Client: The target is a ribosomal protein eL8/eL30/eS12/Gadd45 domain-containing protein from Lactobacillaceae.

Target sequence: MTIQPAQEKKILGLLGLAQRARQLTTGEELVVAGLSKKQITLVFLASDTGVNTQKKIKDKANFNHIPVVEIFTTQQLTQAIGQPRKVIGVNDPGFAKGMVSLMR

Starting minibinder: DVEGLPGYASPEDLELLLDVIENIPDEDFEDFAKFIKNFFKKGRKTYEAGLFSEEVFEQQVEYYEKLKKAIKKRREKIANQ

In silico complex, binder last:
């Protein structure tokens, strides 16, 4: 997936909005649980995450038909939401669709 | 620092939301509009809890009014297709 730098900034801005809306699930264990419960509609997975975690999250998300965005580093995600996280799930389906619209 | 508070939208956030309203696929629009409504409802609760100044809250009201106009315009465009 190739996204222009200006669009990357917008997506990170929207991720900050989701945090202020309290519509994020963060952390590997909570995201895995949330995927199983169909409470997550989009996943952000830090590009610098270890390969075992990458496989676990991608397999779980793919099984549940949830898109995974992998283009942002831990540093970029941390700056966007104000907490250090490698795995972030977006709960609100409408907001997730808005974020996806910027990736086209 | 208001930027960390629930339901606060900056001027940059307003521009992002307006951009999505104009460009989101028709079938996804109403779900996104619902998110916007709930976001500003949370901001009103933040104000009622005493965490926004009157000045900040008036700005948030103005932003939501602009978003509602954009939502109405896009909804009409979709309905006329």
């Amino acid at each position: 997936m190739t996204i222009q730098p200006a669009q990357e900034k917008k997506i990170l801005g929207l991720l900050g909005l989701a945090q202020r809306a309290r519509q994020l699930t963060t952390g590997e264990e909570l995201v895995v649980a949330g995927l199983s419960k169909k409470q997550i509609t989009l996943v952000f997975l830090a590009s610098d995450t270890g390969v075992n975690t990458q496989k676990k999250i991608k397999d779980k998300a793919n099984f549940n038909h949830i898109p995974v965005v992998e283009i942002f580093t831990t540093q970029q995600l941390t700056q966007a939401i104000g907490q250090p996280r490698k795995v972030i799930g977006v709960n609100d389906p409408g907001f997730a669709k808005g974020m996806v619209s910027l990736m086209r | 620092d208001v930027e960390g508070l629930p339901g606060y939208a900056s001027p940059e956030d307003l521009e992002l939301l307006l951009d999505v309203i104009e460009n989101i696929p028709d079938e996804d629009f109403e779900d996104f509009a619902k998110f916007i409504k709930n976001f500003f409802k949370k901001g009103r609760k933040t104000y009622e809890a005493g965490l926004f100044s009157e000045e900040v809250f008036e700005q948030q009201v103005e932003y939501y009014e602009k978003l509602k106009k954009a939502i109405k315009k896009r909804r009409e465009k979709i309905a006329n297709q």

Consultant: All structures and binding effects here are computed predictions, not measurements.

Client: What does D13W do to the starting binder?

Consultant: Asp13, in the binder's first helix, rests against target Leu17 and forms a salt bridge with target Arg20. The replacement is predicted to impair binding, so Asp13 stays. Tryptophan touches target Gly16 and Leu17 but cannot pair with a charge. Although binder Glu3 picks up a salt bridge to Arg20, that arginine loses its hydrogen bonds to the backbone of binder Gly7 and Tyr8, and its contact with binder Phe39. The aspartate probably holds Arg20 in place for these partners.

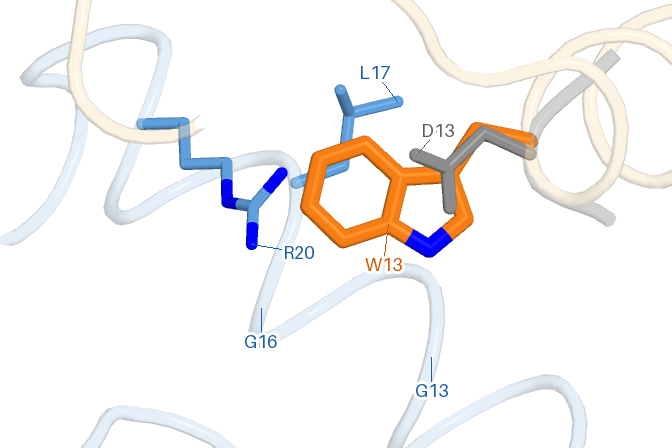
D13W is shown with target Gly13, Gly16, Leu17 and Arg20, with the old side chain gray, the new one orange and target residues blue. In every panel, a dashed line is a polar contact in that particular model; some don't hold up in repeat predictions, and the text doesn't count them.

Client: How about K42L, in the second helix?

Consultant: Binder Lys42 lies against target Ala21. This variant is expected to be a stronger binder and becomes the best design so far. Leucine keeps that contact and also reaches Arg22 in a target loop. A branched, nonpolar side chain may fit the alanine's methyl group and the arginine's hydrocarbon stem better, while removing a positive charge near that arginine.

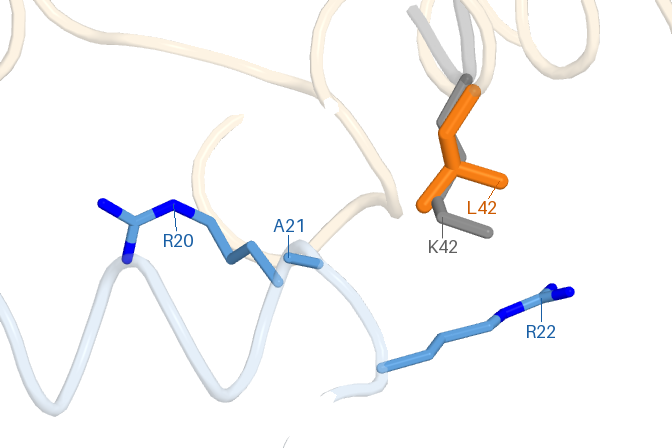
K42L is shown beside target Arg20, Ala21 and Arg22.

Client: With Leu42 in place, what happens with D19T?

Consultant: Asp19, in the binder's first helix, makes a salt bridge with target Lys10. Threonine is predicted to improve binding and is carried forward. The bridge disappears and Thr19 only grazes target Leu102, but binder Val20 now meets Leu102 and binder Ile24 meets target Gly98. The benefit may come from this closer packing nearby.

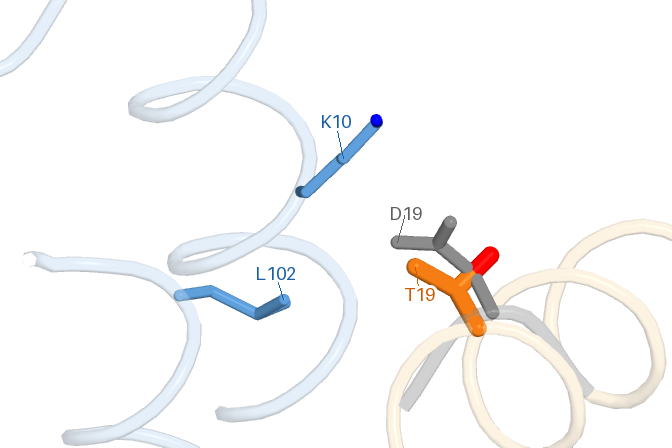
D19T is shown with target Lys10 and Leu102.

Client: And T19E at that same position?

Consultant: Binder Thr19 has just that glancing contact with target Leu102. Predicted binding is about the same with glutamate, so threonine stays. Glu19 lies against target Lys10 and Leu102 and restores the salt bridge, while binder Ile24 loses target Gly98. Negative charge is evidently tolerated here. Aspartate's drawback may instead be its short reach or its poor fit to a helix.

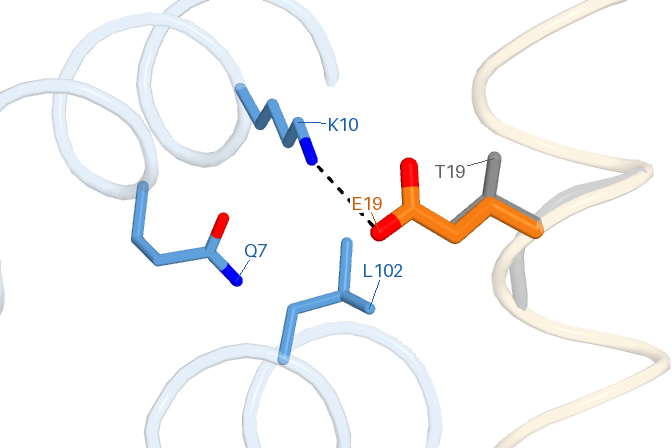
T19E is shown near target Gln7, Lys10 and Leu102.

Client: What does D31N do?

Consultant: Asp31, in the binder's second helix, pairs with the charge of target Lys97. The variant is expected to bind about as well as the best design so far, and is not kept. Neutral asparagine gives up the bridge and only brushes target Gly94, while binder Val20 gains contact with target Leu14. Either the bridge adds little or the new packing offsets its loss.

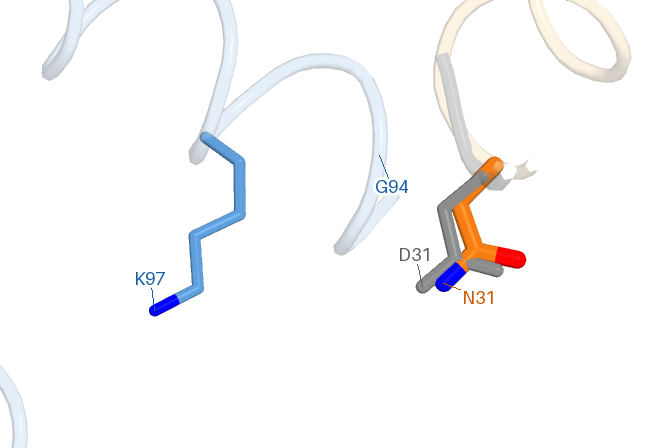
D31N is shown with target Gly94 and Lys97.

Client: What about F35A, a turn further along?

Consultant: Binder Phe35 touches target Ala21, Asp92 and Phe95. The replacement is predicted to improve binding, and joins Leu42 and Thr19 in the best design so far. Ala35 sits against target Gly94 and Phe95, and binder Asp31 adds packing against target Lys97. Some contacts go: binder Val20 and Ile24 leave target Gly98, and binder Phe32 leaves target Phe95. The ring may have been too bulky here, with alanine letting the helix settle more comfortably against the target.

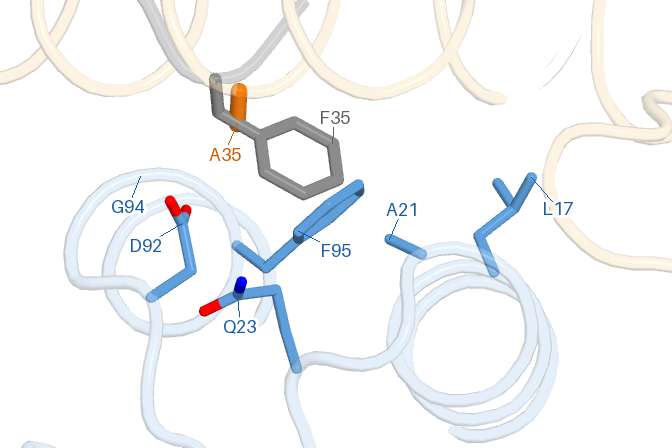
F35A is shown among target Leu17, Ala21, Gln23, Asp92, Gly94 and Phe95.

Client: How does G4K fare?

Consultant: Gly4, in the binder's opening loop, hardly reaches target Arg20. Predicted binding is essentially unchanged, and glycine stays. Lysine makes the same marginal contact, so its length and charge seem to find no partner.

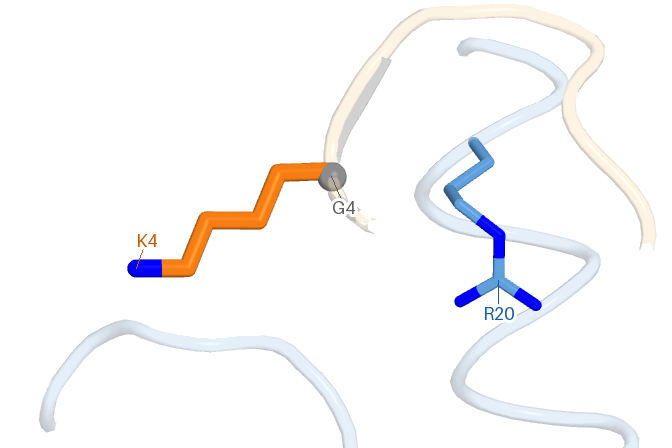
G4K is shown with target Arg20.

Client: And L18F?

Consultant: Leu18, in the binder's first helix, has no consistent contact with the target. The variant is expected to be neither stronger nor weaker, so it is set aside. Phenylalanine makes no lasting contact either, which probably explains why the larger nonpolar surface adds nothing.

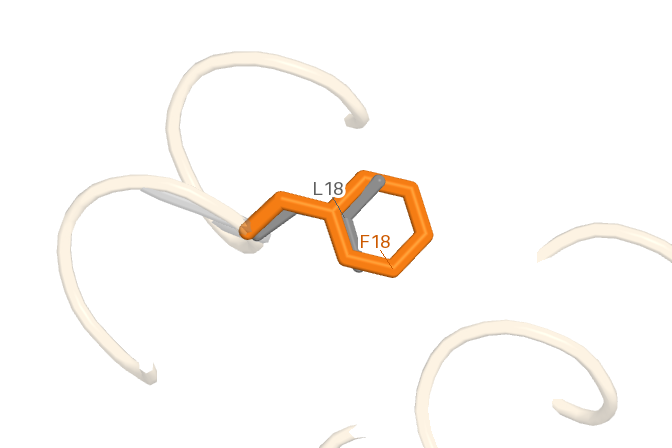
L18F is shown, with no target residue near enough to draw.

Client: What happens with A35G?

Consultant: Binder Ala35 rests on target Gly94 and Phe95. Glycine is predicted to bind comparably, and alanine is retained. Gly35 only skims target Asp92 and Phe95. That suggests the gain from F35A owes more to removing the ring than to anything alanine's methyl group touches.

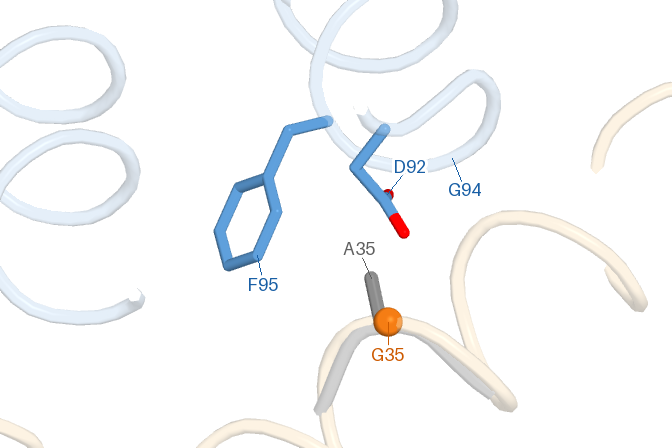
A35G is shown beside target Asp92, Gly94 and Phe95.

Client: What about V56E, in the third helix?

Consultant: Binder Val56 makes no stable contact with the target. The replacement leaves expected binding about where it was and is not adopted. Glutamate also stays out of the interface, so its charge presumably has nothing on the target to act on.

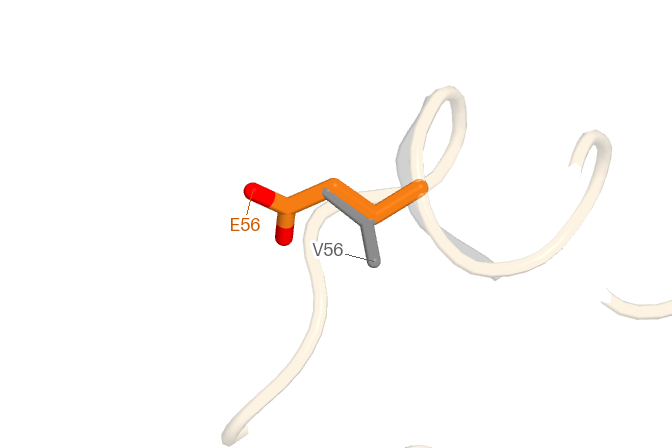
V56E is shown, with no target residue within drawing range.

Client: What does Y8R change?

Consultant: Tyr8, in the binder's opening loop, hydrogen bonds to target Arg20 through its backbone. No real change in binding is predicted, and tyrosine stays. Arginine makes the same bond, as seems reasonable for an interaction that does not use the binder's side chain.

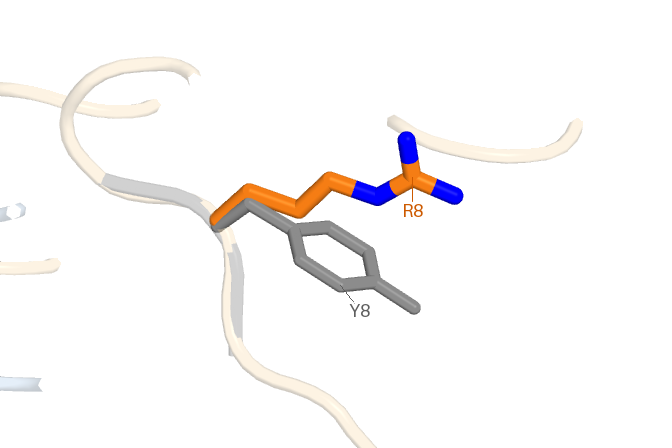
Y8R is shown, with no target residue close enough to appear.

Client: How about E12W?

Consultant: Glu12, in the binder's first helix, has no regular partner on the target. This variant is expected to be a similar binder and is not carried forward. Tryptophan does reach target Lys9, but that contact at the rim of the site apparently adds too little to matter.

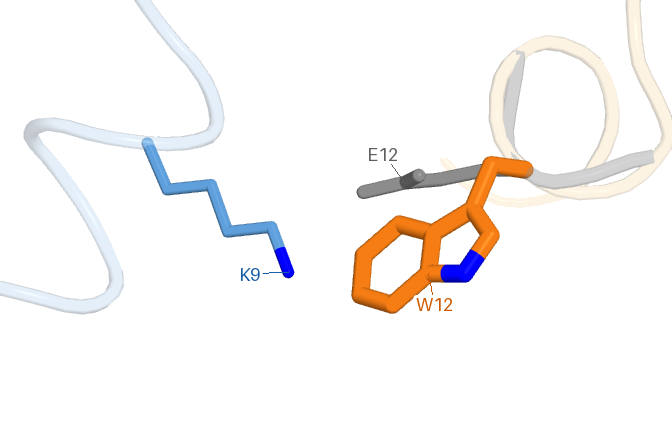
E12W is shown next to target Lys9.

Client: And D28Y?

Consultant: Asp28, in the binder's second helix, lies against target Lys97 and forms a salt bridge with it. Predicted binding holds roughly level, so aspartate remains. Tyrosine still touches Lys97, without the charge pair. Binder Val20 also loses target Leu102, and binder Ile24 loses target Lys97 and Ser101. The contacts do not explain why these losses cost so little.

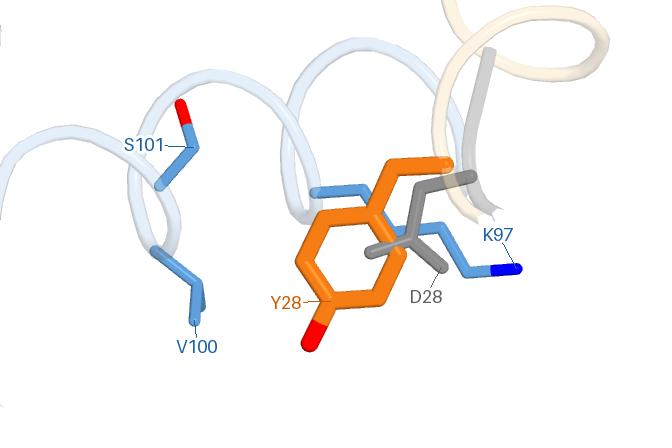
D28Y is shown with target Lys97, Val100 and Ser101.

Client: What is the effect of F39W?

Consultant: Phe39, in the binder's second helix, nestles among target Leu17, Arg20, Ala21 and Phe95. The variant is expected to be a weaker binder, and phenylalanine is kept. Tryptophan retains only a faint contact with target Leu17. Its larger double ring probably cannot fit the mostly nonpolar space that phenylalanine occupies.

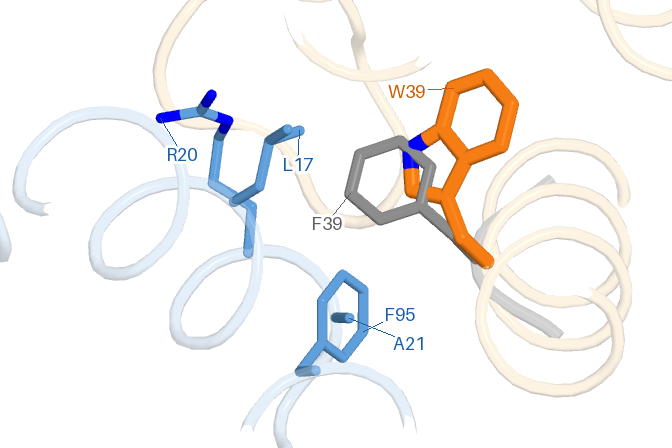
F39W is shown among target Leu17, Arg20, Ala21 and Phe95.

Client: What about L5M?

Consultant: Leu5, in the binder's opening loop, just brushes target Arg20. Methionine makes no appreciable difference to predicted binding, so leucine stays. The contact remains slight, and exchanging one nonpolar side chain for another likely changes little there.

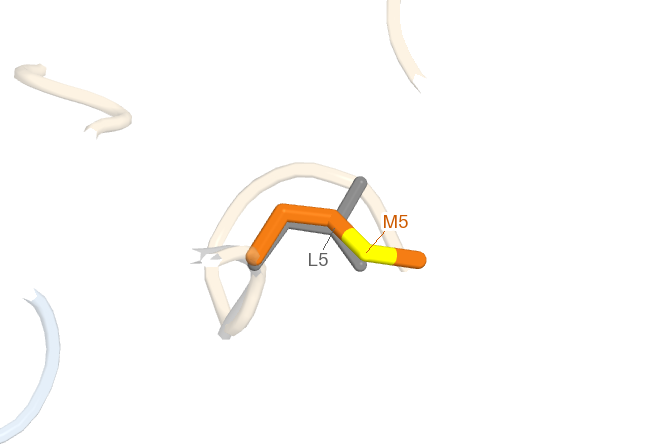
L5M is shown, with no target residue near enough to include.

Client: How does T19E fare now that the binder has Ala35?

Consultant: In this setting binder Thr19 lightly touches target Lys10. Expected binding is again about equal, and threonine is retained. Glu19 lies along Lys10 and forms a salt bridge with it, this time without touching target Leu102. The bridge brings no clear gain in either setting, perhaps because water competes for both charges.

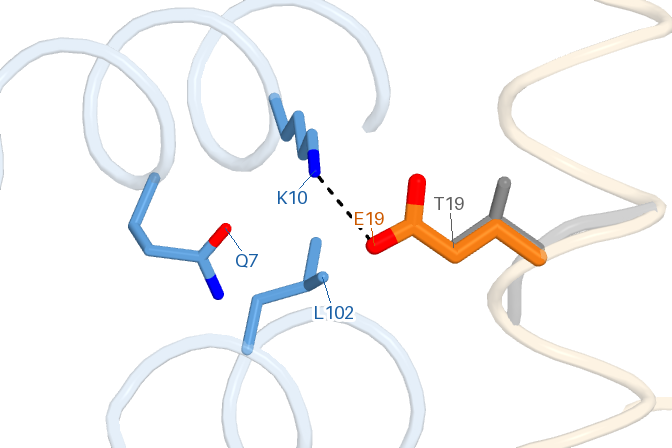
T19E in the Ala35 binder is shown with target Gln7, Lys10 and Leu102.

Client: Which design is best overall?

Consultant: The one combining K42L, D19T and F35A. It is expected to be a far stronger binder than the start, and its interface is predicted with confidence.

Final sequence: DVEGLPGYASPEDLELLLTVIENIPDEDFEDFAKAIKNFFKLGRKTYEAGLFSEEVFEQQVEYYEKLKKAIKKRREKIANQ

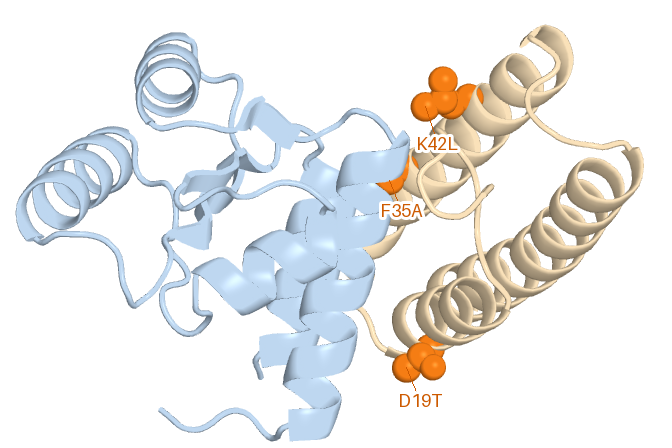
The whole final complex is shown with the target pale blue, the binder pale orange and the side chains changed by K42L, D19T and F35A as orange spheres.

Client: So what does this target want from a binder?

Consultant: The predictions favor two helices covering a largely nonpolar surface, with a polar network around target Arg20. That arginine pairs with binder Asp13 and bonds to the backbone of binder Gly7 and Tyr8. Beside it, binder Phe39 fits against target Leu17, Ala21 and Phe95, and leucine is preferred to lysine at binder position 42. Binder Leu16, Leu17, Val20, Ile24 and Phe32 supply further nonpolar contacts, though no variant tests them.

Binder position 35 favors a small residue, alanine or glycine, and position 19 favors threonine over aspartate, with glutamate doing about as well as threonine. A salt bridge to target Lys10 appears optional, and either bridge to target Lys97 can go singly. Replacements at the rim or away from the interface make little predicted difference. The main thing to avoid is misplaced bulk in the binder: tryptophan at 13 or 39, and phenylalanine at 35.